Designing a minibinder against Segatella butyrate kinase

The target was butyrate kinase from Segatella.

Target sequence: MSGQRMIIMNAGSSYFEHVENYYGSNACEQNSCRNAVMPEELKTEKAQRIKNNLIEIGMVTENFMPAGLSSSEAAILANQIGTELKIDNIWSVFGNYWGPNPNSMRAAYNRGMEQKKTIPFLEKVMPAIRG

Starting binder sequence: MTEKEIKKILNKKIKALFKEIERKAKKKIREEKDQYYKNLLDFGYKLYKFSKRADVKYKEQIVRNYGYILEDLNE

Computed backbone of the complex, before any changes:
């Protein structure tokens, strides 16, 4: 049986027009006004240790929210955190909490994994995640 | 050793590591049918595609990430 790929080939990715309007703008509206509830997948002892490590290197806030990351960086971070925590529905869990539409997060991840700058980003965050 | 020779050595290592990742992940996917192992394979595959155009420094970083993936696949 050949492998099946879940490919979102045509992400229709949004044109980058506003560096300052990454996930933070949308997440800020949802989070600052409502104090969005952290999902149970991120409340485990392991998840909280990862959060603290990522805070130390400036990648997330005390609420486990991205800190000044591009859409691609946030999506890659979500994938690596979710993989370490064995979360099956990564894009739904992080999209619902961080604000972006899950399909947009998946597209940003796919786009980011084609960029050279992702490799040094992974080198920075993976020790904090694997820790 | 020249940069070209170093790249050749690293390309062989990356290919071998990815083939090991692919074999182990596919086994886990068949046995456990867990999306987790599909995500590991997808991440490894994307790194493999990128490795074909990566400089020596980035190839070395990919090898380290393959180490993380293999840790997750090895019980």

All structures and effects on binding described here are a model's predictions, plausible but unmeasured.

The first design combined Y58N and Q61I in the binder's third helix, where Y58 had rested on target K116, I119 and P120, and Q61 on target I119 and E123. With these replacements, binding was predicted to be far better. N58 touched only I119, while I61 kept both partners. Isoleucine may have suited the nonpolar I119 better, though the two effects were not separated. This design became the parent, the best so far and the basis for further replacements.

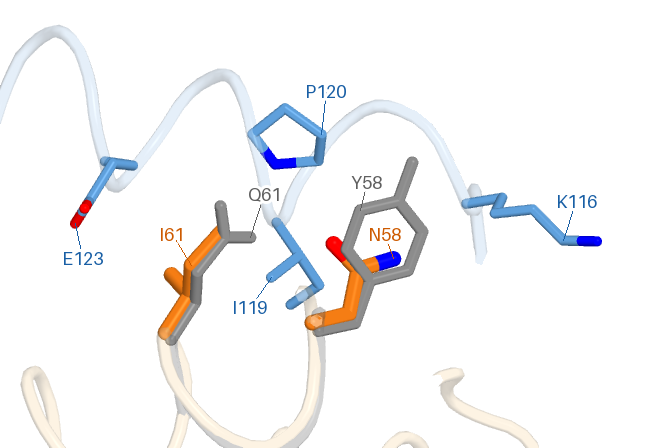
Y58N and Q61I, with old side chains gray, new ones orange, and target K116, I119, P120 and E123 blue. These views use one predicted model apiece and draw its polar contacts as dashes; only those that persist from model to model count as bonds in the text.

The second design paired D34G, in a loop near target D88, with F50D in the second helix, where F50 had covered target E114, Q115, K116 and I119. Upon these replacements, the modelled complex formed far less readily. The binder could not be placed reliably, perhaps because a charge had replaced a nonpolar contact.

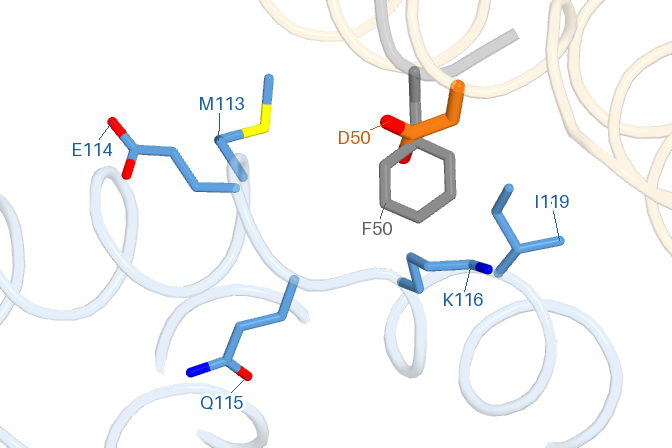
F50D with target M113, E114, Q115, K116 and I119.

F43L removed a second-helix ring that had lain against target Q80, M113 and L122. Predicted affinity stayed about level, and the parent was retained. Leucine only grazed target Q80, Y109 and M113, but binder F50 gained contact with M113 and T118, possibly compensating.

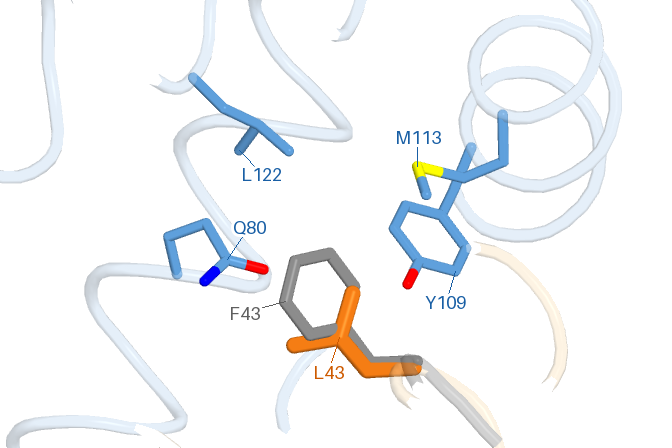
F43L with target Q80, Y109, M113 and L122.

Y36L and F50Y came together in the second helix, where Y36 had touched target T83 and K86, and F50 the target patch from E114 to I119. Interaction was expected to be strongly disfavoured. No dependable pose emerged. Either losing the ring at 36 or burying a hydroxyl at 50 could have been responsible.

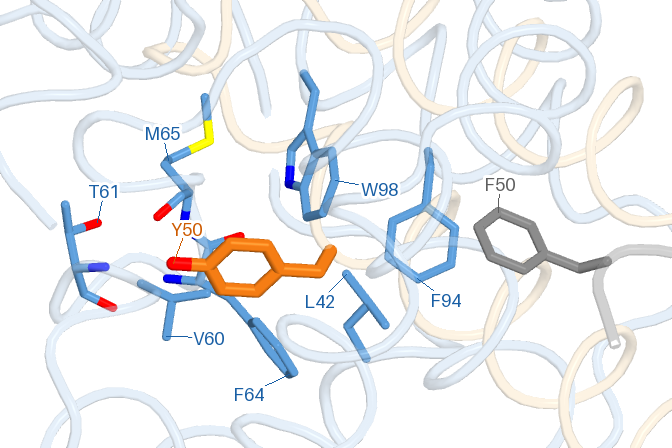
F50Y laid onto the parent's pose, with target residues including V60, F64, F94 and W98.

The next design joined K46T with Y68W. Binder K46 had lain along target Y109, N110 and M113, while Y68 had touched target M126 and R130, with a backbone hydrogen bond to the latter. Binding was predicted to be far poorer. T46 kept only M113, and W68 added target P127 but lost the hydrogen bond. The bulkier ring may have fitted badly, although it was not tested alone.

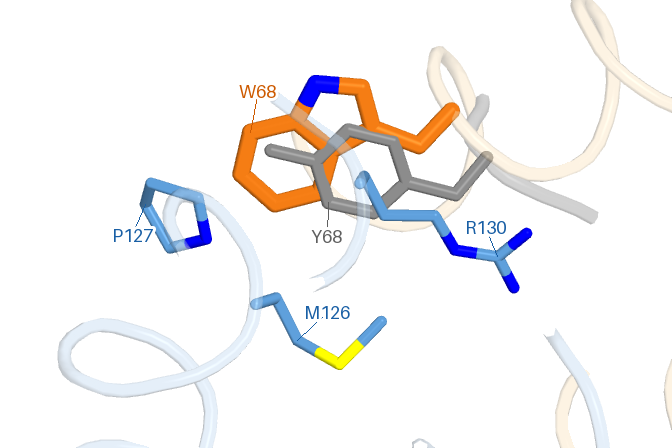
Y68W with target M126, P127 and R130.

I61N put a short amide where the binder's isoleucine had met target I119 and E123. Upon this replacement, the computed complex formed much less readily. Asparagine reached the same two residues, so the loss probably lay in the quality of contact, with less hydrocarbon to cover I119.

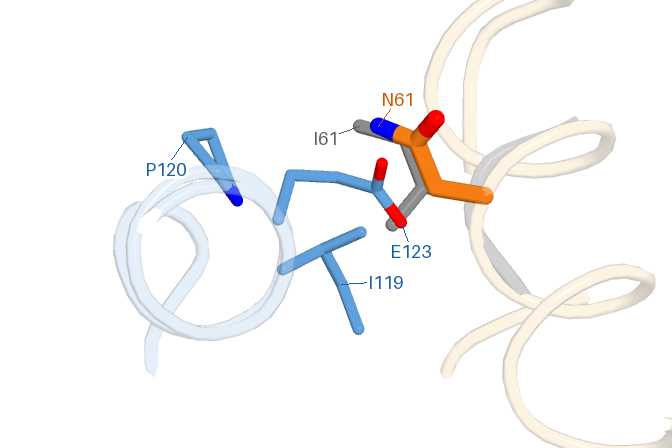
I61N with target I119, P120 and E123.

N65L changed a third-helix residue that had only brushed target L122 and M126. Predicted affinity remained close to the parent's, and the replacement was not kept. Leucine settled against both nonpolar residues, but a salt bridge from binder E75 to target K86 disappeared, perhaps offsetting the gain.

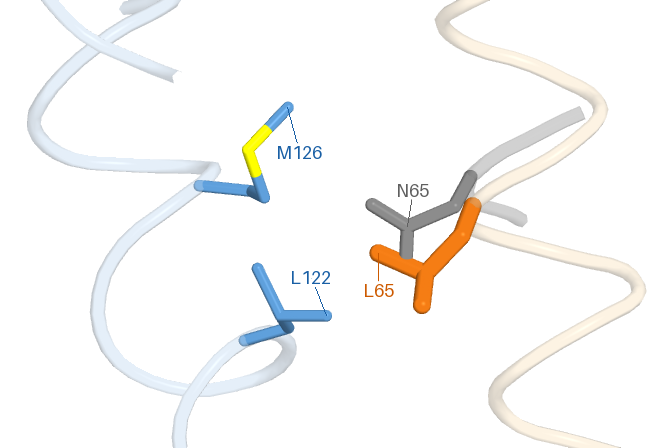
N65L with target L122 and M126.

L47Y enlarged a second-helix residue that had rested on target M113. In this variant, the modelled interaction was strongly disfavoured. Tyrosine reached target I119 and L122 instead, while binder L40 lost target T83, and binder Y68 lost M126 and its hydrogen bond to R130. Such scattered losses suggested that the ring had pushed the helices out of place.

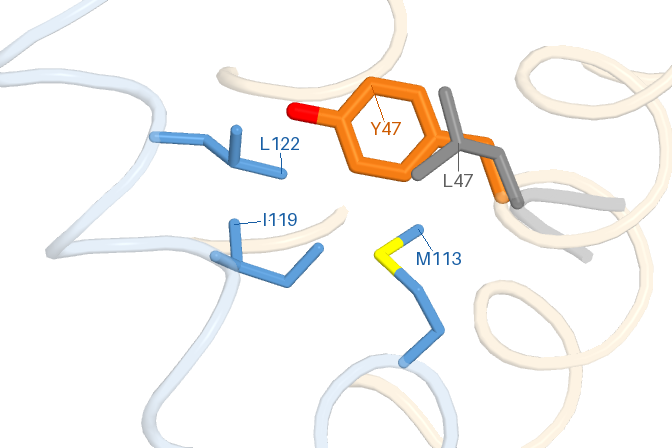
L47Y with target M113, I119 and L122.

F50L exchanged the binder ring lying on target E114, Q115, K116 and I119 for a smaller, branched side chain. With this replacement, binding was predicted to be better. Leucine kept all four partners and added target M113, and binder R53 came to rest on K116. A compact nonpolar group apparently fitted this patch more closely. The design became the new parent.

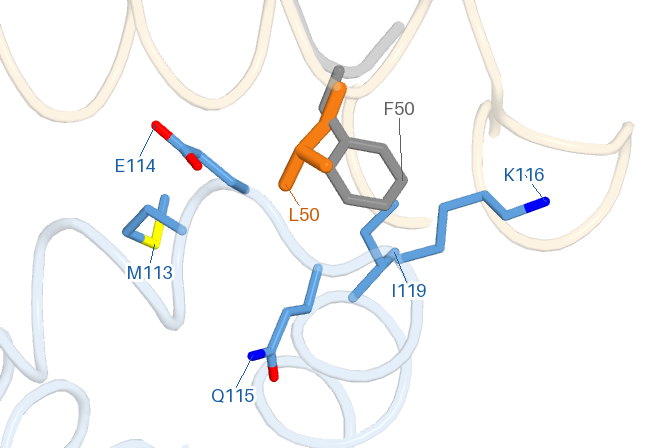
F50L with target M113, E114, Q115, K116 and I119.

N58I and R64N were combined in the third helix, where N58 had touched target I119 and R64 had formed a salt bridge with target E123. The predicted complex formed far less readily. Its geometry was too uncertain to assign contacts, leaving both loss of the charge pair and crowding at 58 as possible causes.

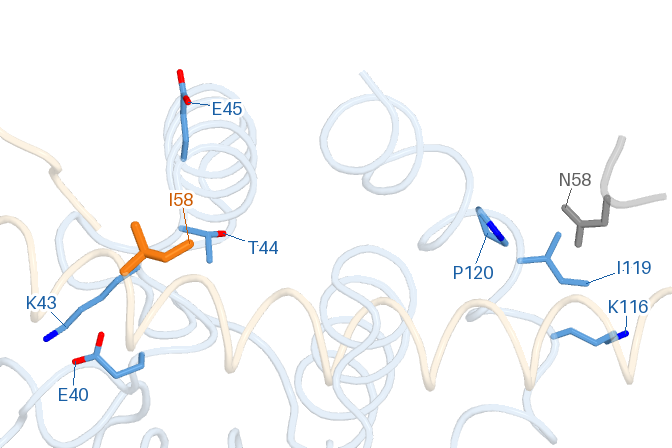
N58I laid onto the parent's pose, with target residues including K116, I119 and P120.

D72W replaced a third-helix aspartate that had paired with target R130 but lain near the like charge of target E84. Computed affinity stayed roughly level, and the parent stood. Tryptophan spread over target T83, E84, M126 and R130 and hydrogen-bonded to E84. Losing the salt bridge and binder Y68's backbone hydrogen bond may have cancelled these gains.

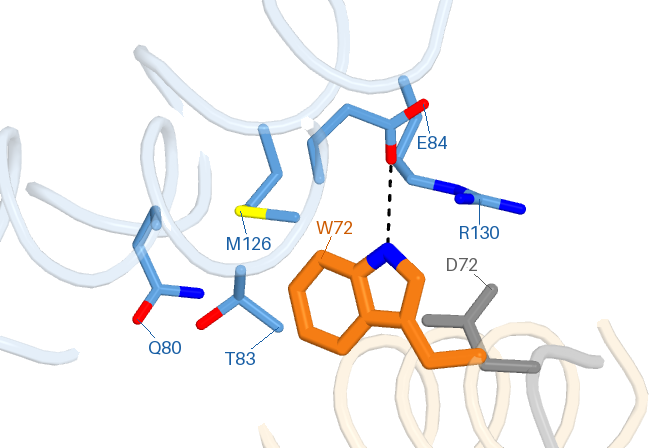
D72W with target Q80, T83, E84, M126 and R130.

Another design carried F43R and D72N, altering the ring on target Q80, M113 and L122 and the aspartate paired with target R130. Interaction was expected to be heavily disfavoured. R43 hydrogen-bonded to target N79, Q80 and T83 but left M113 and L122, and N72 held R130 by a hydrogen bond alone. The new polar contacts seemed a poor exchange for nonpolar packing and a charge pair.

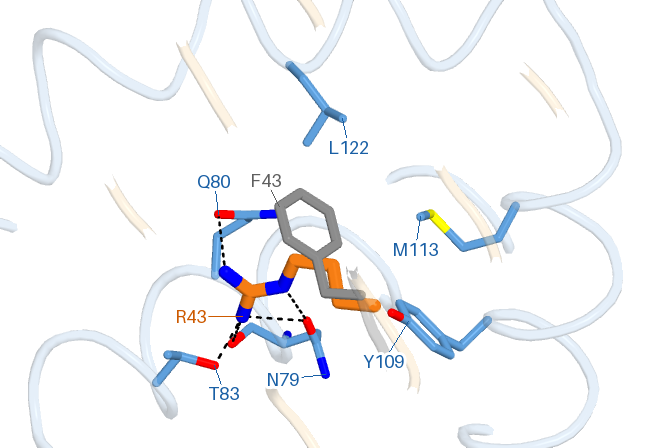
F43R with target N79, Q80, T83, M113 and L122.

D34G was then paired with N58A. In this parent, binder D34 had no consistent partner, and N58 touched target I119. Binding was predicted to be comparable, and neither replacement was kept. Alanine still met I119, suggesting that the amide was dispensable. Binder Q35 and Y36 gained backbone hydrogen bonds to target D88, without evident benefit.

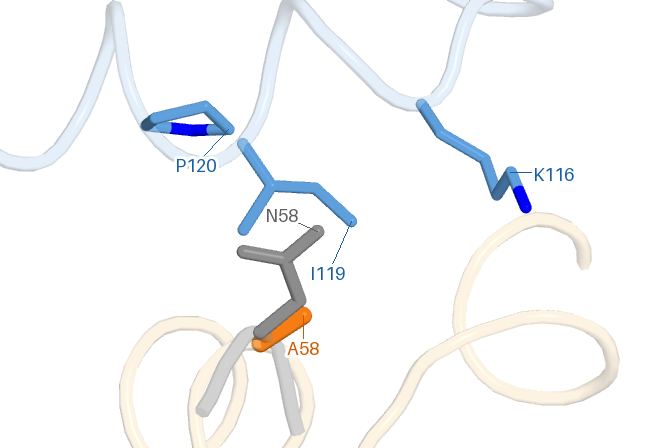
N58A with target K116, I119 and P120.

E71Q neutralised a third-helix glutamate that had formed a salt bridge with target R130. The modelled complex formed about as readily, leaving the parent unchanged. Glutamine scarcely reached R130, but binder D72 remained paired with it and may have sufficed.

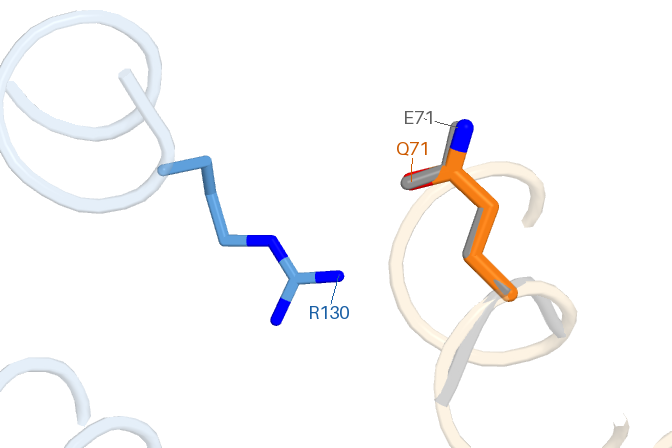
E71Q with target R130.

D42I changed a second-helix aspartate in only glancing contact with target Y109. For this variant, predicted affinity fell sharply. Isoleucine found no lasting partner, and binder L50, R53 and Y68 lost their packing against target M113, K116 and M126, respectively. The binder may have shifted, but the local contacts did not explain why.

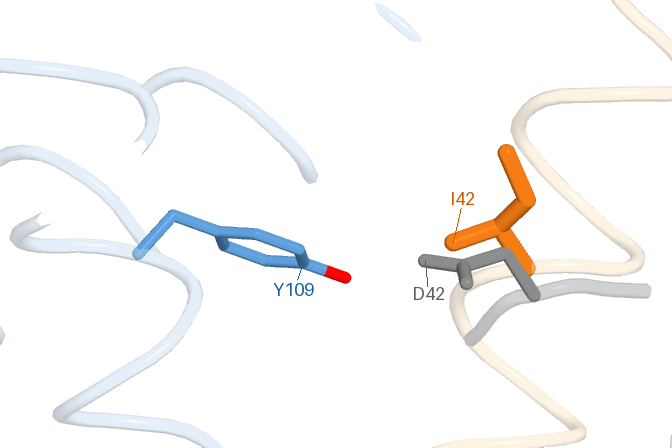
D42I with target Y109.

K46E reversed the charge of the second-helix residue lying along target Y109, N110 and M113. Interaction was expected to be essentially unaffected, and the parent was retained. Glutamate kept only M113, as threonine had, which hinted that Y68W was the costlier half of that earlier pair.

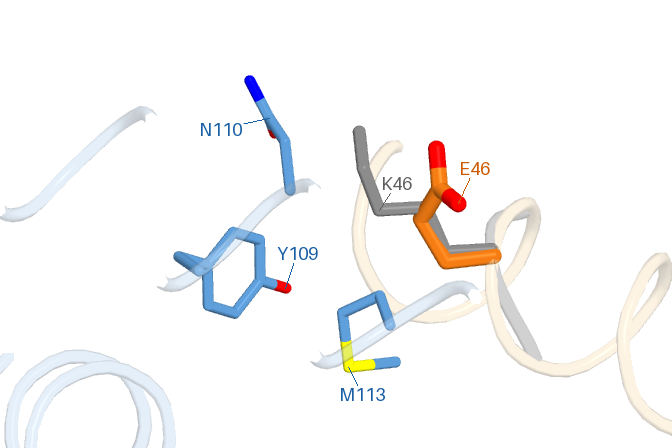
K46E with target Y109, N110 and M113.

F43L was next combined with D72M, removing both the ring on target Q80, M113 and L122 and the charge beside target E84 and R130. Binding was predicted to be far poorer. No trustworthy arrangement of the complex was found. Each position had tolerated a single replacement, so the losses may have compounded, though methionine itself or the changed parent could also have mattered.

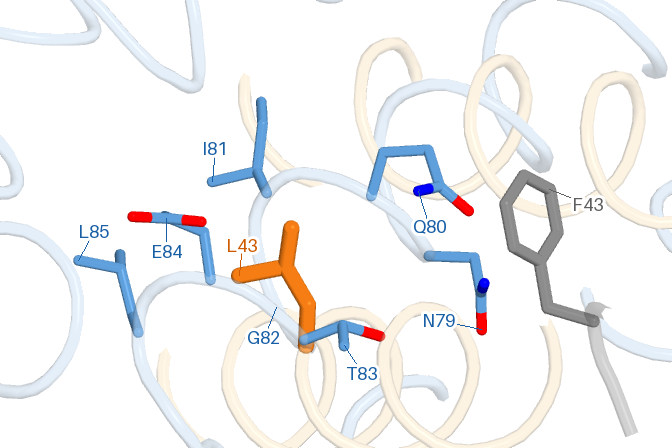
F43L laid onto the parent's pose, with target N79 through L85.

I61K and N65F were made together in the third helix, where I61 had touched target I119 and E123, and N65 had skimmed target L122 and M126. The computed complex formed about as readily, and the pair was not adopted. Lysine kept both contacts and added a salt bridge to E123, while F65 covered all four residues. Lysine's long hydrocarbon stem may have stood in for isoleucine, or the new ring may have masked a loss.

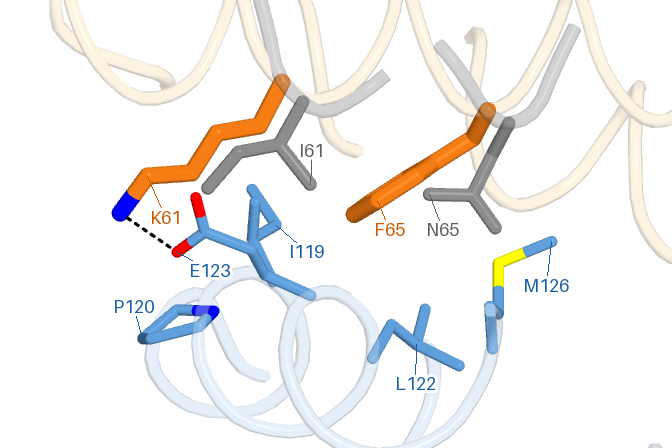
I61K and N65F with target I119, P120, L122, E123 and M126.

The best design overall carried F50L, Y58N and Q61I. Its interface was modelled with confidence, and it was predicted to bind far better than the starting binder.

Final binder sequence: MTEKEIKKILNKKIKALFKEIERKAKKKIREEKDQYYKNLLDFGYKLYKLSKRADVKNKEIIVRNYGYILEDLNE

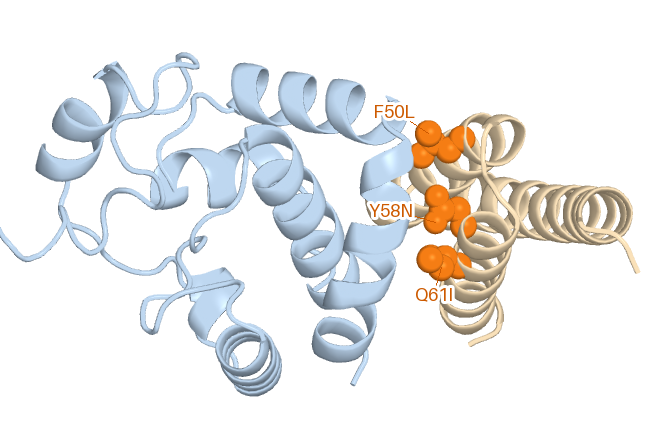
The final complex, with the target pale blue, the binder pale orange and side chains that differ from the start as orange spheres.

The predictions favoured a binder that laid well-fitted nonpolar side chains from two helices across target M113, I119 and L122. Leucine was preferred to tyrosine at binder position 47 and to phenylalanine at 50. Position 61 favoured isoleucine over a short amide, and 58 accepted the small asparagine or alanine. Around this core, the best design kept aromatic residues at 36, 43 and 68, arginine at 64 opposite target E123, and acidic residues at 71 and 72 opposite target R130, either of which could be given up singly.

The clearest replacements to avoid were L47Y, I61N and D42I. Polar groups at 50, tryptophan at 68, N58I with R64N, and joint changes at 43 and 72 were also disfavoured, though only on the evidence of paired replacements. Extra contact at 65 or 72 brought no predicted gain, suggesting that fit around target M113 and I119 mattered more than a larger interface.